# Nanobody variants against a DUF4440 domain-containing protein

Target, a DUF4440 domain-containing protein from Pseudomonadota: MNIDEPEALASLTEASDAYEAALQDNDLDKMDQLFWDDFRTTRFGVRENLHGIAEIREFRIQRPGGAPARDNLRRTITVFGPDHGHCAIEFRYRGNGALGRQTQMWVRLDGAWRVIGAHISLLPA

Starting nanobody, numbered sequentially along the chain: EVQLVESGGGLVQAGESLRLSCAASGSLAGLRIAGWYRQPPGKQREGVAAIVKSGITAYAESVKGRFAISKANAKNTVYLQMNSLRPEDTAVYYCKVVLGRRPYWGQGTQVTVSS

The predicted pose of the binder on its target:
């Protein structure tokens, strides 16, 4: 199994950039396009556990103003074979300075990268 | 259908540079990703460098800091600048482009680095 094969790494980096821009802009359609359209997709946030794409969609619709604004401090992307990847981000919320981390498991399905699982948590004060 | 022709290979001494070119016979306007691969003698083909439509690049660890991939959309050409060449860089180098969902490969160019 190849690790960090350039084609897979470059294409996942592009997908990750697209997701981070969509998150910053609260672009619900674009964030949804980058998540796996399946009941097995998970997103565990700071205050919620979401199971399946339907719960994730509803959560985003109900969240006024979207995610808190943040600065990404470090991103690490690793790919395993042509179609599996991991993205880890350390970030700081602009409003209160809280430090957090996001991990995402990505798979490439039919030539397109999709998040199949995400975890977001804060470091203790 | 697109044909890819690599050029710029040859025999060089360790520490020297080469620039590979991959000229496409048609438009790269639909390019999603382009890359360079190499097949060392007696080994499997391996990825060397890739560039996506937006310009993001990635490199195999063995070539980071020495090789640079680029594209010239107006010329329908993909390049690989290879600096500080080593004997272990000896291989047949192949260009690949993905247009839409379809990959295209060149026929390869030999690079030989003598010590």
């Amino acid at each position: 199994m190849n690790i960090d094969e350039p084609e897979a790494l470059a294409s996942l980096t592009e997908a990750s950039d697209a997701y981070e821009a969509a998150l910053q802009d609260n672009d619900l359609d674009k964030m949804d396009q980058l998540f796996w359209d399946d009941f097995r997709t998970t997103r565990f946030g700071v205050r919620e556990n979401l199971h399946g794409i339907a719960e994730i969609r509803e959560f985003r619709i109900q969240r006024p103003g979207g995610a808190p604004a943040r600065d990404n401090l470090r991103r690490t992307i690793t790919v395993f074979g042509p179609d599996h990847g991991h993205c880890a981000i350390e970030f700081r919320y602009r409003g209160n300075g809280a430090l957090g981390r996001q991990t995402q498991m990505w798979v490439r399905l039919d030539g397109a990268w999709r998040v199949i699982g995400a975890h977001i948590s804060l470091l203790p004060a | 259908e697109v044909q890819l022709v690599e050029s710029g290979g040859g025999l060089v001494q360790a520490g020297e540079s080469l620039r590979l070119s991959c000229a496409a016979s048609g438009s790269l306007a639909g390019l999603r990703i382009a890359g360079w691969y190499r097949q060392p003698p007696g080994k499997q083909r391996e990825g060397v460098a890739a560039i996506v439509k937006s310009g993001i690049t990635a490199y195999a660890e063995s070539v980071k800091g020495r090789f640079a991939i680029s594209k010239a959309n107006a010329k329908n050409t993909v390049y690989l600048q290879m600096n500080s060449l080593r004997p272990e860089d000896t291989a047949v180098y192949y260009c690949k482009v993905v247009l839409g969902r379809r990959p295209y490969w060149g026929q390869g160019t030999q690079v030989t680095v003598s010590s």

All structures and binding effects here are computed predictions, which only experiments could confirm.

1. The first variant combined two swaps in the binder, S54->Y in CDR2 and V98->K in CDR3. S54 had made side-chain and backbone hydrogen bonds with target E14, while V98 only grazed target E7. The variant scored far below the parent sequence, here the starting nanobody, and had no reliable pose. Tyrosine may have been too large to reproduce serine's close hydrogen bonding, though the lysine could also have been responsible.

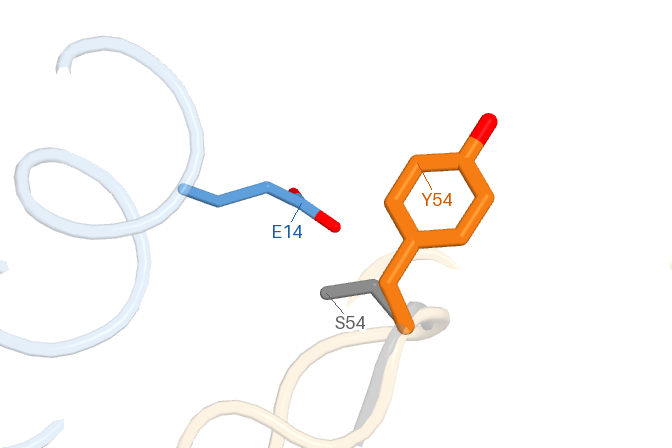
S54->Y overlaid on the parent's pose beside target E14, with the old side chain gray, the new one orange and the target blue. Only one of the repeated predictions is pictured each time, with dashes for its possible hydrogen bonds; the text counts only contacts that most of the models share.

2. Next came I33->F in CDR1 and I56->S in CDR2. I33 had rested against target E7, and I56 against T13 and E14 on the same target helix. This pair scored far below the parent sequence, and its placement on the target was uncertain. Serine offers little nonpolar surface to cover a helix, and phenylalanine needs more room than isoleucine, so either swap could have disturbed the fit.

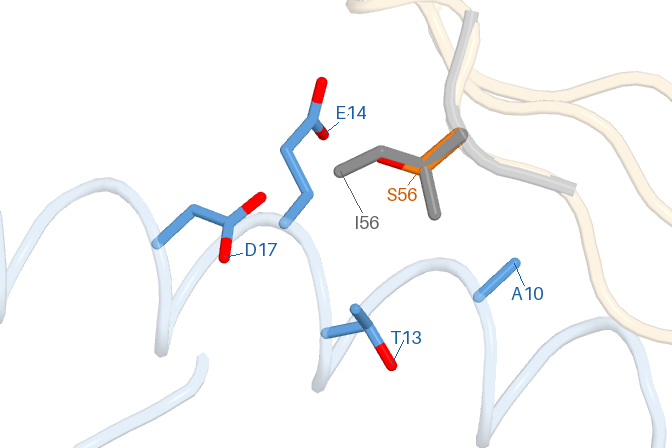
I56->S overlaid on the parent's pose, with target A10, T13, E14 and D17.

3. R32->K changed a CDR1 residue that brushed target G111, and V52->T changed a CDR2 residue lying against target A10 and E14. The variant scored above the parent sequence, and both swaps were kept. K32 lightly touched E14 and G111, while T52 preserved valine's packing and added a hydrogen bond to E14. Threonine has nearly valine's shape but carries a hydroxyl, which plausibly suited a spot between a methyl group and a carboxylate. The two contributions were not separated.

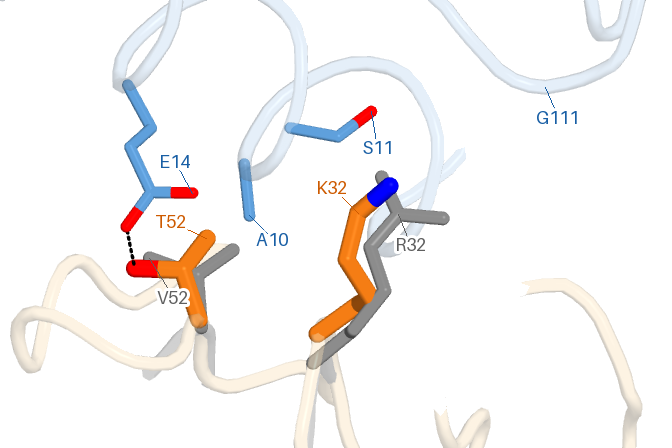
V52->T and R32->K, with target A10, S11, E14 and G111.

4. Two CDR2 swaps followed, I56->P and Y59->R. In the new parent sequence, I56 covered target A10, T13 and E14, whereas Y59 had only a glancing contact with target P6. The result scored far below the parent, with no dependable binding geometry. Proline restricts the backbone and lacks an amide hydrogen, so it may have distorted CDR2, although an effect of the arginine could not be excluded.

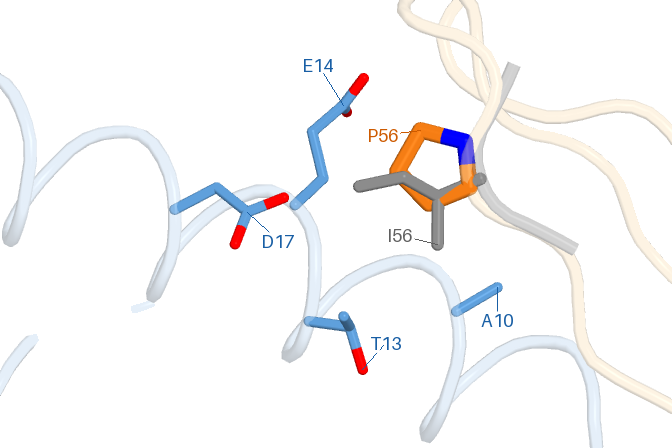
I56->P overlaid on the parent's pose, with target A10, T13, E14 and D17.

5. I56->N was paired with K96->Y in CDR3. I56 sat on target A10, T13 and E14, and K96 formed a salt bridge with target E7. The variant scored far below the parent sequence and could not be placed with confidence. It put a polar amide at a packing position and removed a positive charge facing an acidic residue, and either could explain the drop.

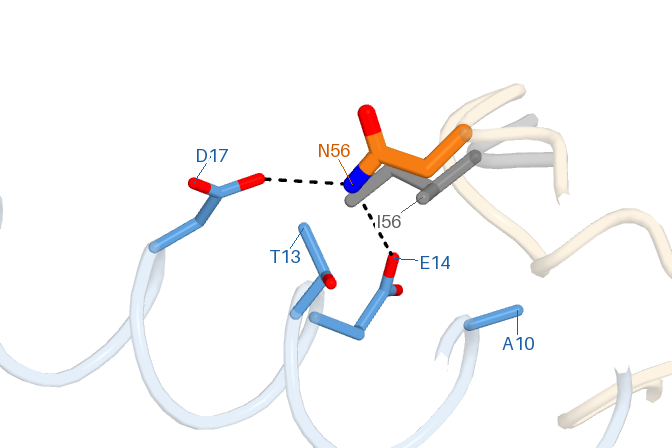
I56->N, with target A10, T13, E14 and D17.

6. The swap I56->V trimmed one carbon from the side chain covering target A10, T13 and E14. It scored above the parent sequence and was carried forward. Valine still packed against all three residues, so the contacts alone did not explain the gain. A compact, branched, nonpolar side chain may simply have fitted the helix surface more comfortably.

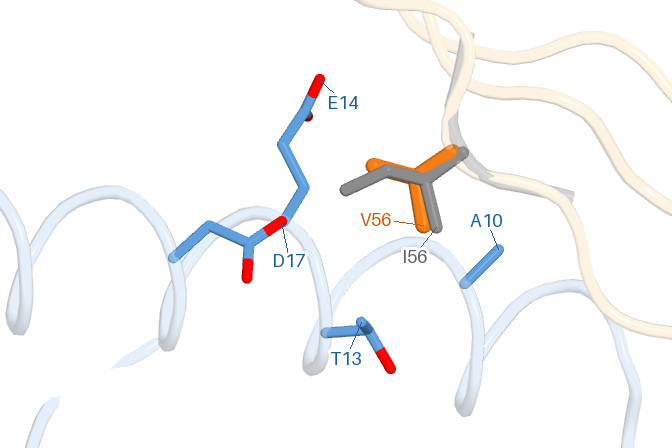
I56->V, with target A10, T13, E14 and D17.

7. Y59->F and V98->T altered two peripheral binder residues, which had skimmed target P6 and E7, respectively. Together they scored above the parent sequence, and both were retained. F59 still only grazed P6, T98 had no consistent target contact, and framework residue Y37 lost a hydrogen bond to target E7. Nothing in these contacts accounted for the improvement, and neither swap could be credited alone.

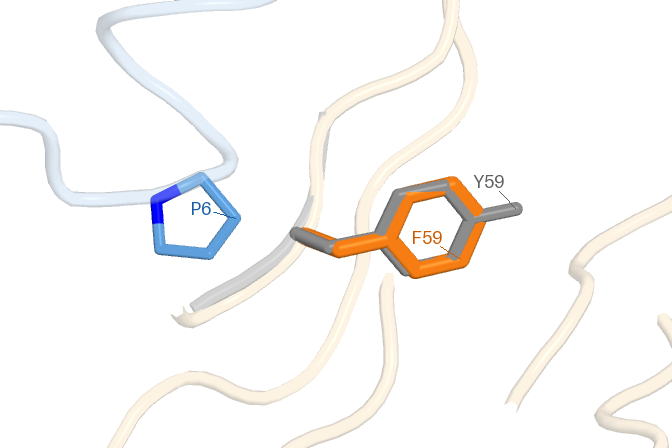
Y59->F, with target P6.

8. I33->E and F59->R introduced charges where I33 had packed against target E7 and F59 had brushed target P6. This variant scored below the parent sequence. E33 kept the packing and formed a salt bridge with target R108, but it also brought its negative charge close to E7. That repulsion may have outweighed the new bridge. R59 remained a marginal contact with P6, and its share of the loss was unknown.

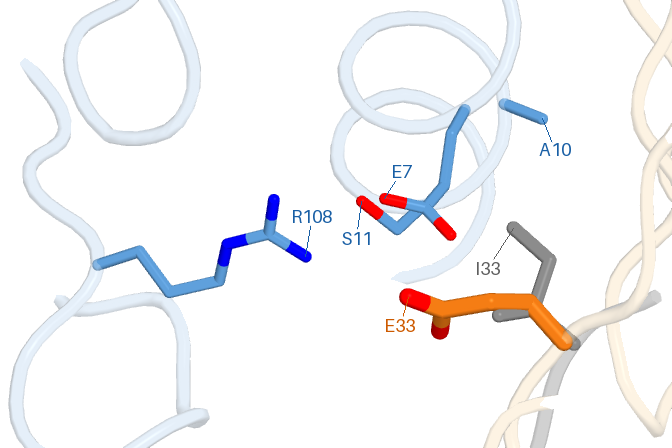
I33->E, with target E7, A10, S11 and R108.

9. I33->R was combined with R101->Y in CDR3. I33 had lain against target E7, and R101 had hydrogen-bonded to the backbone of target D110, in a loop. The pair scored far below the parent sequence. R33 packed against E7 and formed a salt bridge with it, but sat near the positive target R108. With both charges nearby, either sign at position 33 apparently met some repulsion. Y101 rested on target G111 without the bond to D110, and binder K32 lost a hydrogen bond that it made to the G111 backbone in the parent. The weakened loop contacts may have mattered as much as the charge.

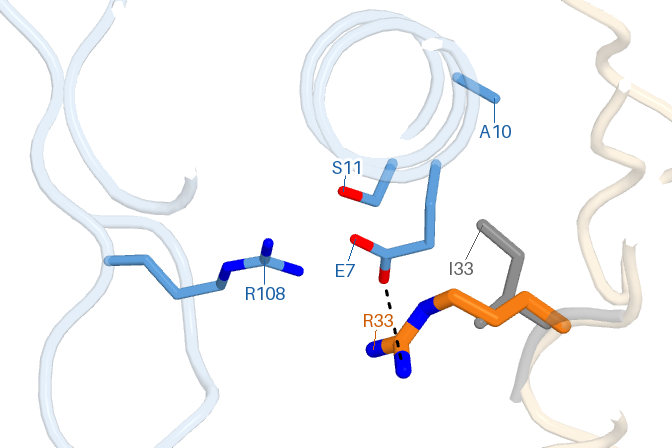
I33->R, with target E7, A10, S11 and R108.

10. A50->W and V56->W placed two tryptophans in CDR2. A50 had nestled against target P6 and E7, and V56 against A10, T13 and E14. The variant scored far below the parent sequence, and no convincing pose emerged. Small side chains already reached the helix from these positions, so one or both indole rings probably lacked room.

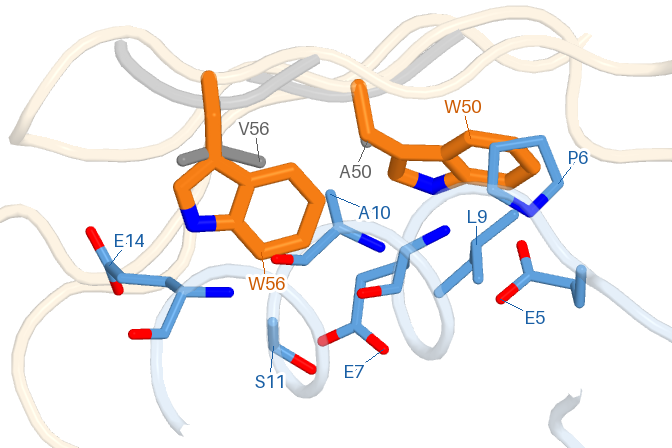
V56->W and A50->W overlaid on the parent's pose, with target residues including P6, E7, A10 and E14.

11. This variant carried T52->Q and R101->K. T52 had packed on target A10 and E14 and hydrogen-bonded to E14, while R101 bonded to the target D110 backbone. It scored far below the parent sequence, with its orientation unresolved. Both replacements can donate hydrogen bonds, but glutamine is longer than threonine and lysine lacks arginine's flat guanidinium group. Either may have put its donor in an unsuitable place.

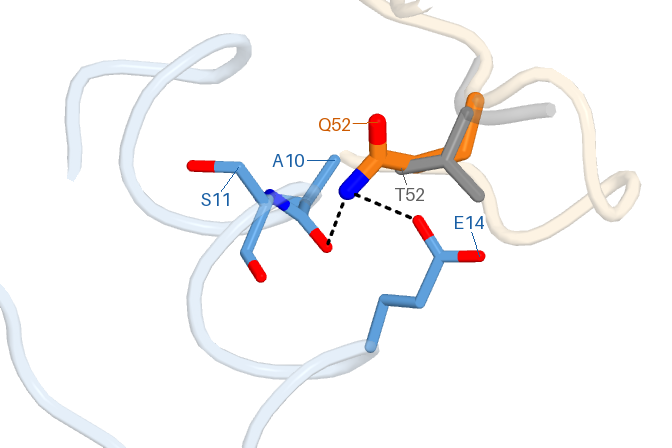
T52->Q, with target A10, S11 and E14.

12. T57->I changed a CDR2 residue that made only slight contact with target A10. The variant scored about level with the parent sequence, which stayed as it was. I57 touched A10 just as lightly, suggesting that extra nonpolar surface here had little of the target to cover.

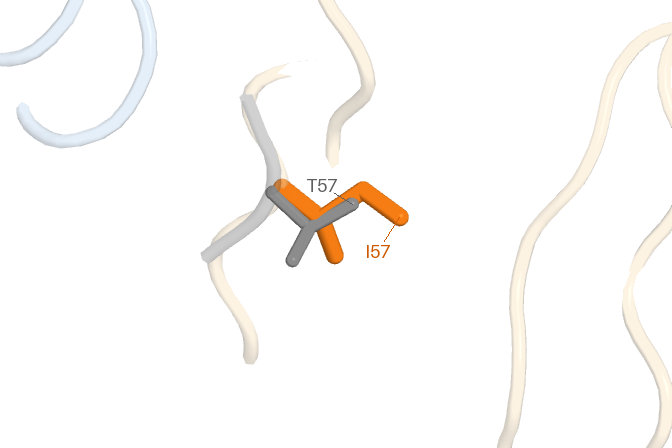
T57->I, with no target residue close enough to be drawn.

13. I33->V shortened the side chain against target E7, and R101->F replaced the hydrogen-bond donor to the target D110 backbone. The combination scored far below the parent sequence. V33 still packed on E7, F101 lay against D110, and binder Y37 gained a hydrogen bond to target E5. Because a phenyl ring cannot replace arginine's hydrogen bond, position 101 was the likelier cause, although the valine may have contributed.

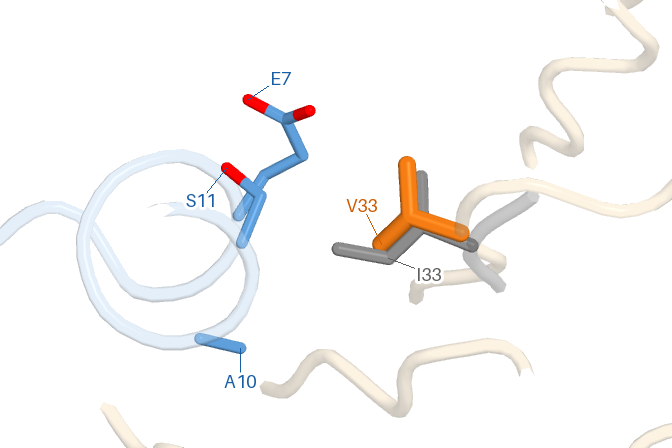
I33->V, with target E7, A10 and S11.

14. A50->I was tested with R101->K. The alanine had sat against target P6 and E7, and the arginine had bonded to the target D110 backbone. These swaps scored far below the parent sequence and gave no trustworthy pose. Isoleucine may have crowded the start of the helix, as suspected for tryptophan, but the loss of arginine was an equally plausible explanation.

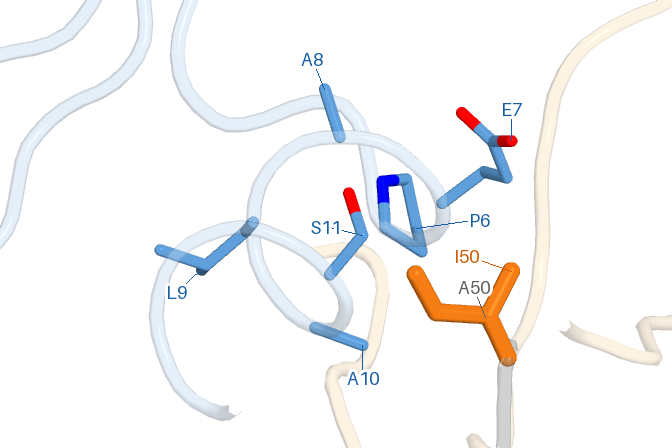
A50->I overlaid on the parent's pose, with target residues including P6, E7, L9 and A10.

15. R101->N alone changed the residue that hydrogen-bonded to the target D110 backbone. It scored far below the parent sequence. N101 only grazed D110, and a gained hydrogen bond from binder Y37 to target E5 did not compensate. This single swap showed that changing R101 was enough to cause a large predicted loss. Since the variants with tyrosine, phenylalanine or lysine here also fared poorly, arginine's combination of reach and guanidinium geometry probably mattered.

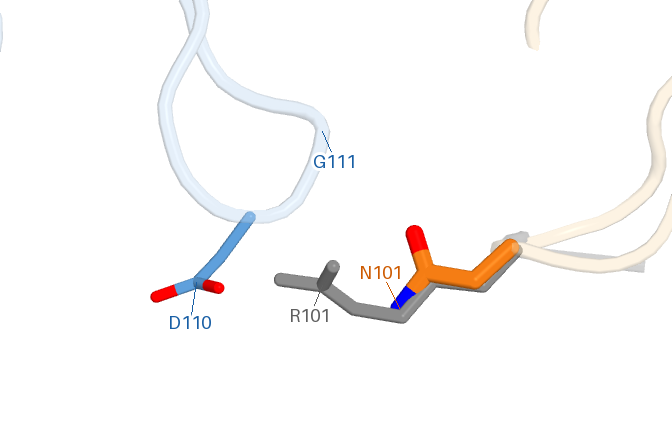
R101->N, with target D110 and G111.

16. T52->Q and R101->Y changed one residue that packed on target A10 and E14 and bonded to E14, and another that bonded to the target D110 backbone. The variant scored far below the parent sequence, without a well-defined pose. Losing arginine may have been sufficient, so the cost of glutamine remained uncertain.

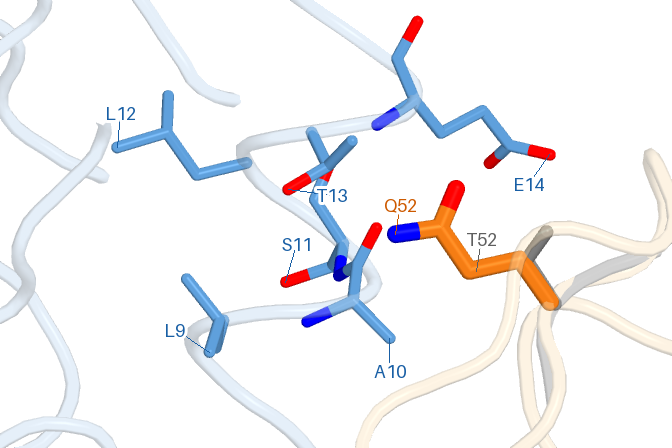
T52->Q overlaid on the parent's pose, with target residues including A10, S11, T13 and E14.

The best design was variant 7, carrying R32->K, V52->T, I56->V, Y59->F and V98->T. It scored far above the starting nanobody, and its interface was predicted with confidence.

Final sequence: EVQLVESGGGLVQAGESLRLSCAASGSLAGLKIAGWYRQPPGKQREGVAAITKSGVTAFAESVKGRFAISKANAKNTVYLQMNSLRPEDTAVYYCKVTLGRRPYWGQGTQVTVSS

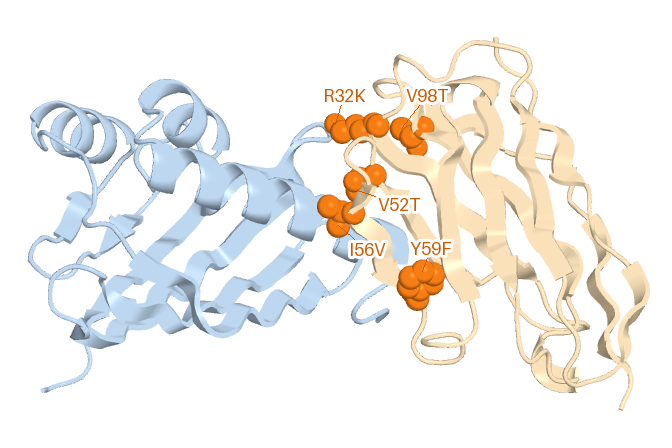
The whole final complex, with the target pale blue, the binder pale orange and the side chains that differ from the start as orange spheres.

For this target, the predictions favored compact side chains along the helix from P6 to E14. Binder A50 covered P6 and E7, A58 covered P6, L9 and A10, and V56 covered A10, T13 and E14. The short hydroxyl side chains of binder T52 and S54 supplied hydrogen bonds to target E14, while the uncharged I33 suited the spot near target E7 and R108. At the target loop, the favored arrangement had binder K32 bonding to the G111 backbone and R101 to the D110 backbone.

The clearest predictions were to keep arginine at binder position 101 and to prefer valine to isoleucine at 56. With less certainty, because the swaps came in pairs, they argued against bulk at 50, 52, 54 or 56, polar residues or proline at 56, and either charge at 33.